# Mutating a minibinder against a MarR-type protein

The target was an HTH marR-type domain-containing protein.

Target sequence: MSAIRTADEDTVERLRDLPPSAKLVAKVLEYEGTLTQSELAEETLLPARTVRYALNRLDEEGVVDSRFSFTDARKRIYALALAE

Starting minibinder: QNYVLLIIRAGRRAKSYTGQAMFRWFLRRLKKEKTRASKQELGRITFELILLAEANAANDPADQ

Co-folded model of the target and the binder:
């Protein structure tokens, strides 16, 4: 745990460069916990392609993790990654 | 210090799709927040996000 506050300036700068739509997706996950792409599109009212793009960018930066849903293995669920 | 009022003003001015989406999400989420402190924090975050969305609309896929 974390040097998030100390290393946070690098993390904050990475998040700063993300498009605003990706920032909204990250904030929604912070408040809601875990969501599928479809649920993110519903919560944000962003186009599905924008949500996919945002999740890809967030994944590249290590901001989100994904896993397959236990109840429907064809669906991925997304959550904010643990800081360490 | 009243970020709820600031965000309502910013949301009404928002031109970008993403800024409008942030405003709509804020309004729905605000109903779920129970304390003044949590409402103010949500407002602060959302106000900053709307300002960023308006400044960076040309660089966001949602607005292309």
């Amino acid at each position: 745990m974390s040097a998030i506050r100390t290393a946070d300036e690098d993390t904050v700068e990475r998040l700063r460069d993300l498009p605003p739509s990706a920032k909204l997706v990250a904030k929604v996950l912070e408040y809601e916990g875990t969501l599928t792409q479809s649920e993110l599109a519903e919560e944000t009212l962003l186009p599905a392609r924008t949500v996919r793009y945002a999740l890809n960018r967030l994944d590249e930066e290590g901001v989100v993790d994904s896993r397959f849903s236990f109840t429907d293995a064809r669906k991925r669920i997304y959550a904010l990654a643990l800081a360490e | 210090q009243n970020y709820v009022l600031l965000i309502i003003r910013a949301g009404r001015r928002a031109k970008s799709y993403t800024g409008q989406a942030m405003f709509r999400w804020f309004l729905r989420r605000l109903k779920k927040e129970k304390t003044r402190a949590s409402k103010q924090e949500l407002g602060r975050i959302t106000f900053e996000l709307i300002l960023l969305a308006e400044a960076n609309a040309a660089n966001d896929p949602a607005d292309q």

All structures and changes in binding described here were computed, and none was confirmed by measurement.

With L42G, the binder was predicted to grip the target far worse than the starting design did. Leu42, on the binder's third helix, had rested against the target's Tyr31. Glycine has no side chain to cover that ring and tends to loosen helices, either of which could explain why the mutant could not be placed reliably on the target. The starting design remained the incumbent, the best so far.

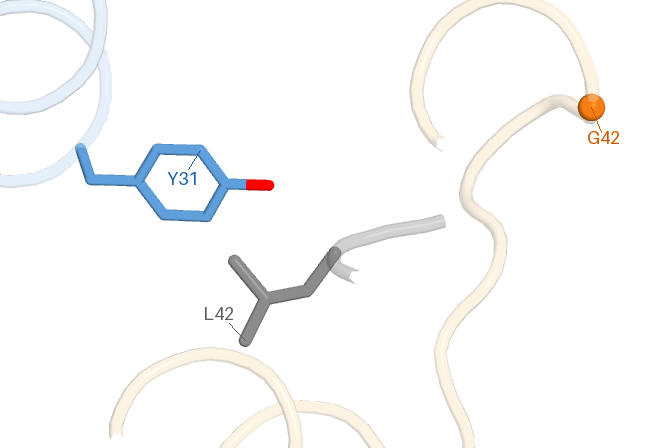
L42G laid onto the earlier pose near target Tyr31, with the old side chain in gray, the new residue in orange and the target in blue. Throughout, dashed lines are the polar contacts of just the one model drawn; only those that persist from model to model count as bonds in the text.

The next mutant carried W25Y and was modelled as a far looser binder than the incumbent. Trp25, on the binder's second helix, had lain across the target's Leu24, Val28 and Tyr31. With tyrosine, no dependable binding arrangement emerged. Its single ring probably could not cover this hydrophobic patch as tryptophan's larger indole did.

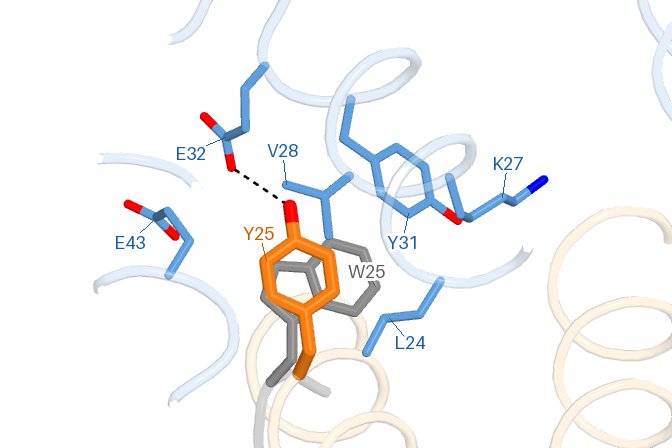
W25Y among target residues including Leu24, Val28 and Tyr31.

For R29E, predicted binding was sharply down. Arg29, also on the second helix, had leaned on the target's Tyr31 and formed a salt bridge with its Glu32. Reversing the charge would put one acid beside another, a likely reason the mutant's position on the target became uncertain.

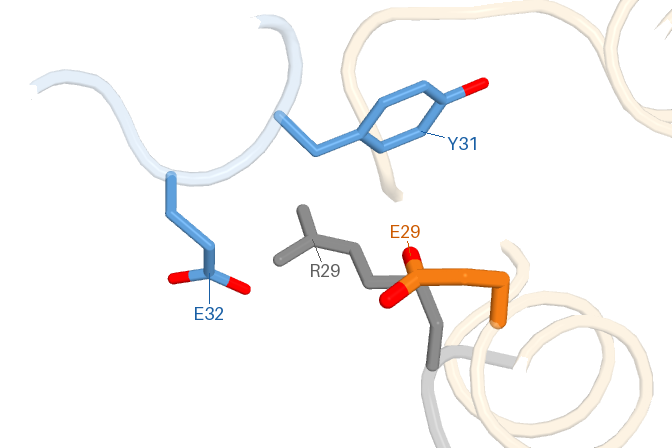
R29E with target Tyr31 and Glu32.

With I45E, the binder was expected to grip better. Ile45, on the third helix, had simply pressed against the target's Lys27. Glutamate kept that contact and added a salt bridge to the lysine and a hydrogen bond to the target's Tyr31. Those gains apparently outweighed the nearby negative charge of target Glu30, and this mutant became the incumbent.

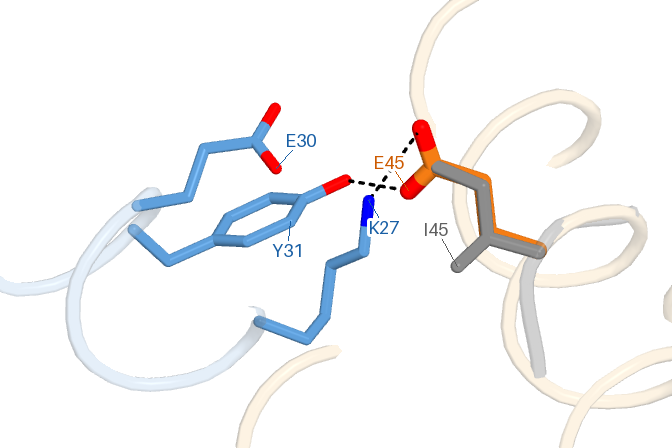
I45E with target Lys27, Glu30 and Tyr31.

D60A gave a looser predicted binder than the incumbent. Asp60, in the loop at the binder's tail, had nestled against the target's Pro19, Pro20 and Ser21, hydrogen bonding to both the backbone and side chain of the serine. Alanine made no lasting contact, and the binder's Pro61 and Ala62 came away from target Tyr53 and Thr50. The aspartate thus appeared to anchor the tail.

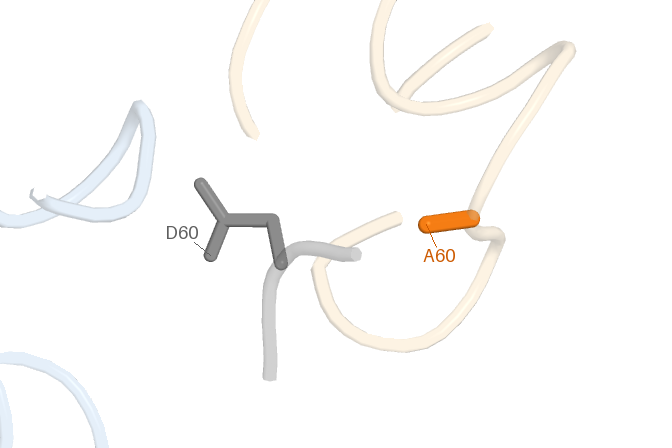
D60A, with the old binder laid onto the new pose and no target residue near enough to draw.

For L42M and E45W together, computed binding was down. On the third helix, Met42 still met the target's Tyr31 and Trp45 still met its Lys27, but the glutamate's salt bridge and hydrogen bond were gone. That loss is a plausible cause, although the effects of the two mutations could not be separated.

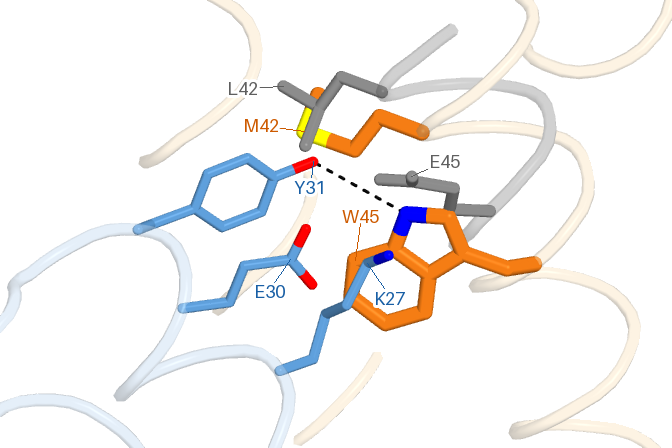
L42M and E45W with target Lys27, Glu30 and Tyr31.

With L42I, the modelled grip was worse. Isoleucine touched the target's Tyr31 just as leucine had, so the contacts did not explain the drop. Isoleucine branches closer to the backbone, which may have suited the helix or the fit against the ring less well.

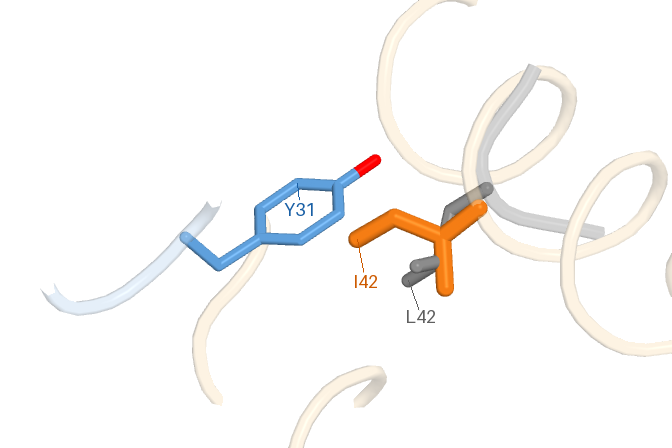
L42I beside target Tyr31.

The L49V mutant was predicted to bind far more loosely than the incumbent. From the third helix, Leu49 had reached the target's Lys23 and Lys27, whose long carbon chains offer a hydrophobic surface. The shorter valine only grazed target Pro20. The binder's Met22, Trp25 and Asp60 also lost contact with target Pro20, Leu24 and Pro19, respectively, suggesting that leucine helped seat the wider interface.

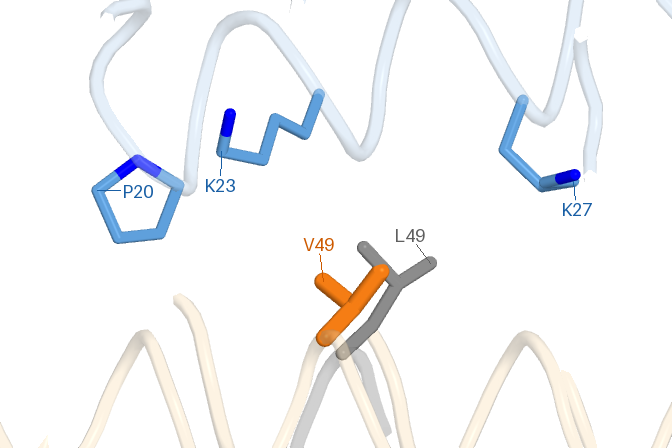
L49V with target Pro20, Lys23 and Lys27.

For Y17M, predicted binding was flat. Tyr17, on the second helix, had hydrogen bonded to the backbone of the target's Leu45 and lain against Leu46 and Pro47 in the same loop. Methionine kept only the proline contact, and the binder's Trp25 slipped off target Leu24. These losses seemed to cost little, but with no gain the incumbent stayed.

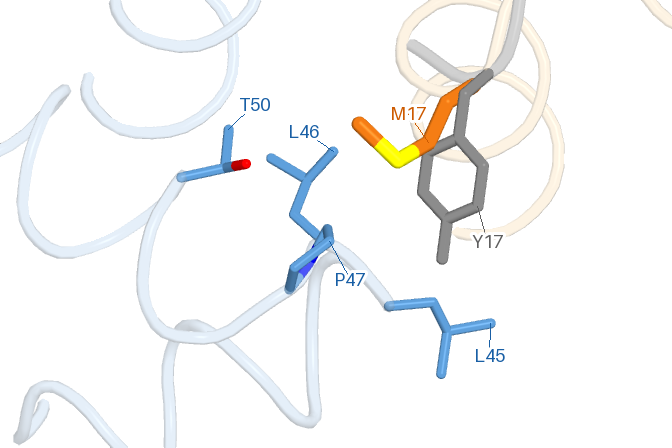
Y17M with target Leu45, Leu46, Pro47 and Thr50.

With A21L and M22R, the binder was expected to grip far worse. On the second helix, Ala21 had touched the target's Leu46, while Met22 had covered its Pro20 and Leu24. The mutant had no convincing bound structure. Leucine may have crowded a small space, or arginine may have brought charge onto a hydrophobic surface, but neither mutation was tried alone.

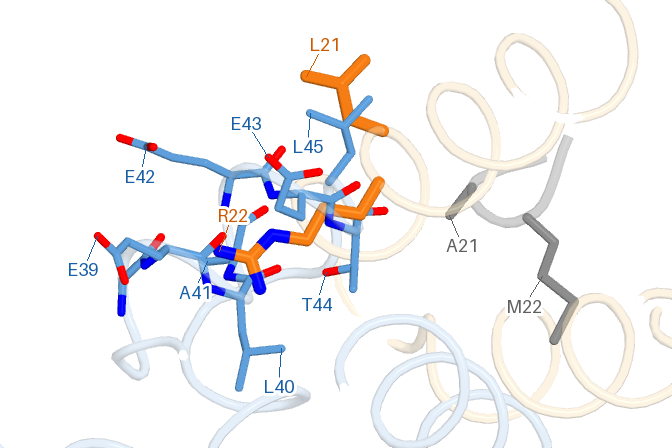
A21L and M22R laid onto the earlier pose, with target residues Ser38 through Leu45.

E45L produced a looser binder than the incumbent in the prediction. The binder's new leucine still lay against target Lys27, but could neither pair with its charge nor hydrogen bond to target Tyr31. As with the original isoleucine, hydrophobic contact alone seemed to offer less here than glutamate's polar interactions.

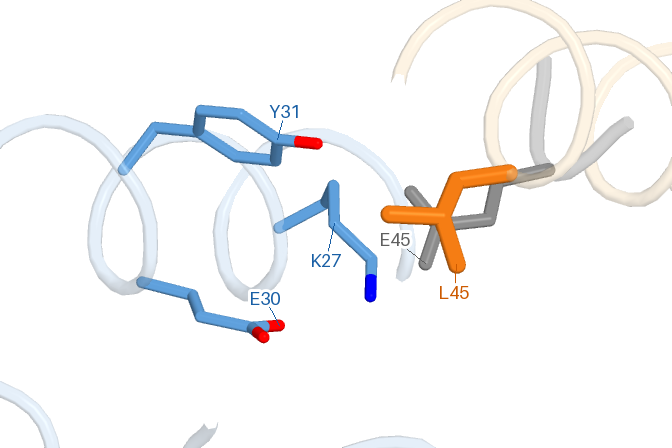
E45L with target Lys27, Glu30 and Tyr31.

For Y17W with T18I, computed binding was about level. On the second helix, Trp17 kept the contact with target Pro47 but gave up Leu46 and the hydrogen bond to the Leu45 backbone. Ile18 retained threonine's contacts with target Pro20 and Ser21 and added Leu46. Elsewhere, the binder's Arg28 met target Glu43, while its Trp25 left target Leu24. Gains and losses may have cancelled, and neither mutation was kept.

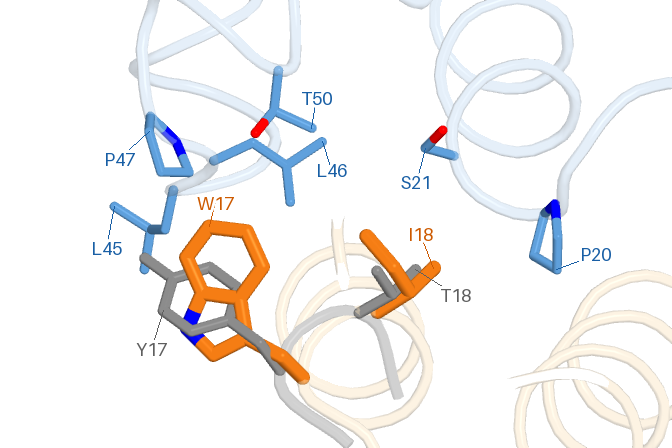
Y17W and T18I with target residues including Pro20, Ser21, Leu46 and Pro47.

With L52F, the predicted grip improved. Leu52, on the third helix, had only brushed the target's Pro20 and Lys23, whereas phenylalanine settled against both. The larger side chain probably made use of a surface that leucine had scarcely engaged. This mutant became the incumbent.

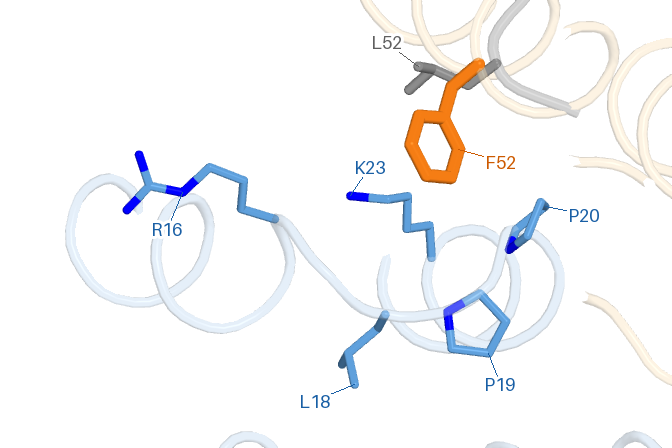
L52F near target residues including Pro20 and Lys23.

The mutant combining I7A and F52D was modelled as a tighter binder than that incumbent. Position 7, on the binder's first helix, had no consistent contact with the target before or after. Asp52 gave up target Pro20 but stayed against Lys23 and formed a salt bridge with it. Charge pairing is the more visible explanation, though a contribution from I7A could not be excluded. Both mutations were carried forward.

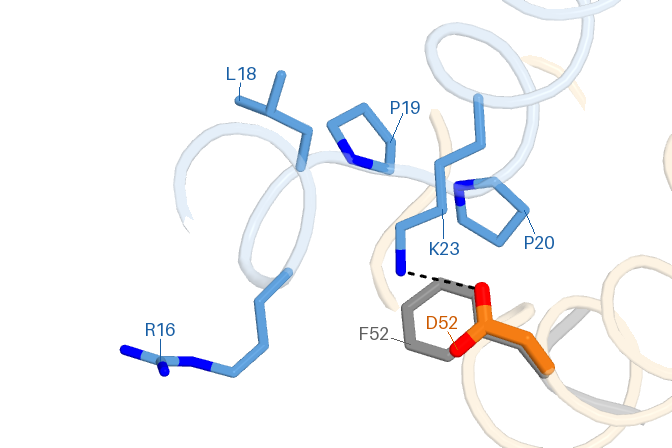
F52D near target residues including Pro20 and Lys23.

For K32R, expected binding was essentially unchanged. Lys32, on the binder's second helix, had formed a salt bridge with the target's Glu32, and arginine did likewise. Either positive side chain seemed adequate, and the incumbent kept its lysine.

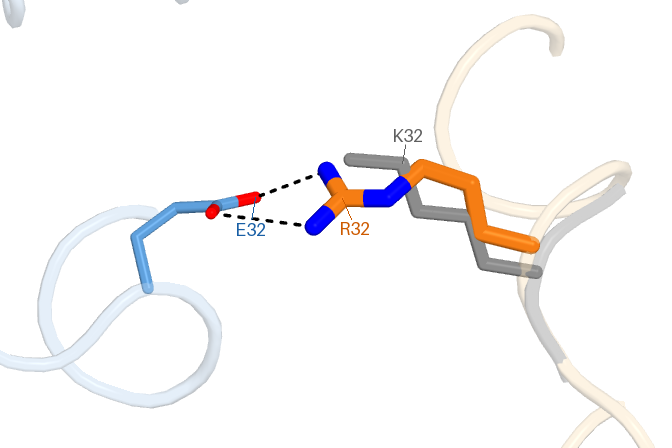
K32R beside target Glu32.

With M22Y and A53Y, the computed grip was far worse. On the second helix, Tyr22 kept target Leu24 but traded Pro20 for Lys27. On the third, where alanine had touched only target Pro20, the new tyrosine also reached Lys23 and Leu24 and hydrogen bonded to the latter's backbone. However, the binder's Leu49 and Asp52 lost their packing against target Lys23, and its Thr18 exchanged target Ser21 for Leu24. The added bulk may have displaced useful neighbors, though neither tyrosine could be blamed alone.

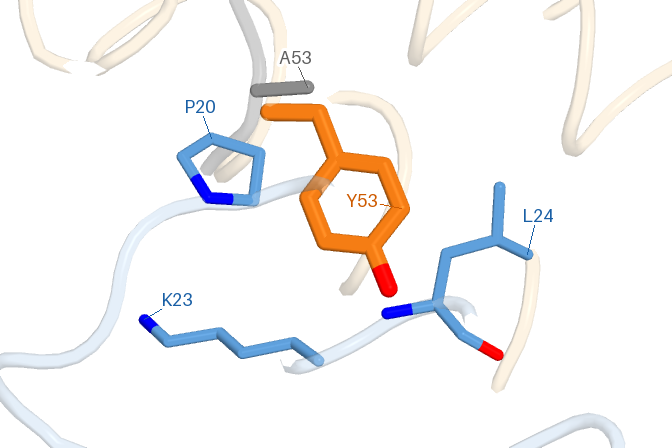
A53Y with target Pro20, Lys23 and Leu24.

P61M gave a binder predicted to be about as tight as the incumbent. In the tail loop, Pro61 had rested on the target's Tyr53. Methionine held that contact and also reached target Arg49, but the extra reach apparently added little, and the mutation was not kept.

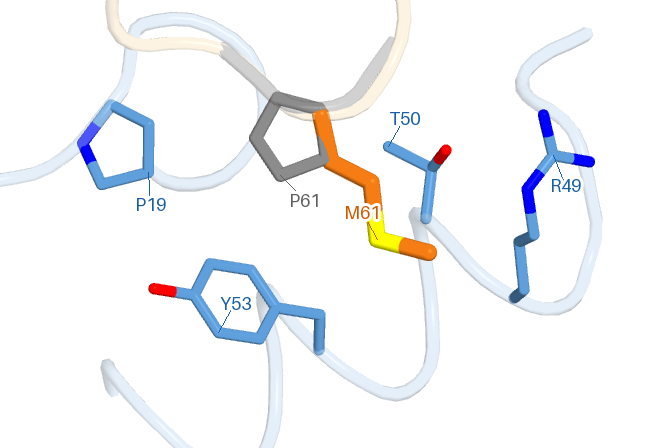
P61M with target Pro19, Arg49, Thr50 and Tyr53.

The best design overall carried I7A, I45E and L52D relative to the start, and its predicted binding was far better than the starting design's.

Final sequence: QNYVLLAIRAGRRAKSYTGQAMFRWFLRRLKKEKTRASKQELGRETFELILDAEANAANDPADQ

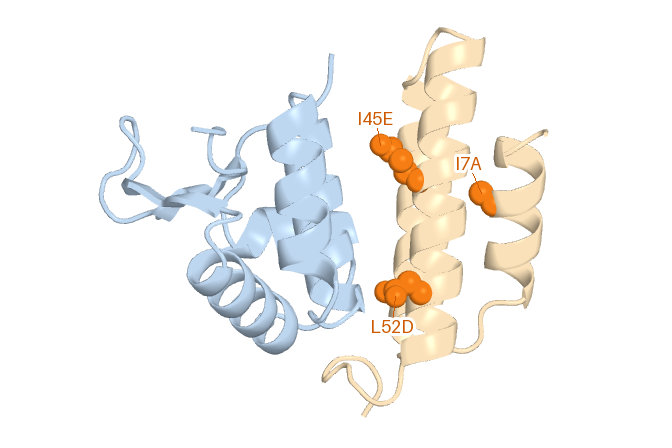
The final complex, with the target in pale blue, the binder in pale orange and the side chains that differ from the start as orange spheres.

Against this target, the predictions favored a hydrophobic core bordered by complementary charges. In the core, they preferred a broad tryptophan at binder position 25, over target Leu24, Val28 and Tyr31, with leucine at 42 against Tyr31 and leucine at 49 against Lys23 and Lys27. Around it, they favored glutamate at binder position 45 for target Lys27, arginine at 29 for target Glu32, and either lysine or arginine at 32. Binder position 52 did better when it engaged target Lys23, through phenylalanine or, better still in a mutant that also carried I7A, aspartate. In the tail, they favored Asp60 hydrogen bonded to target Ser21.

Binder positions 17, 18 and 61 tolerated the replacements tried. The predictions argued against shrinking or reshaping the core side chains, placing an acid opposite target Glu32, and removing the polar interactions at binder positions 45 and 60. They also disfavored larger residues at binder positions 21, 22 and 53, although that evidence came only from paired mutations.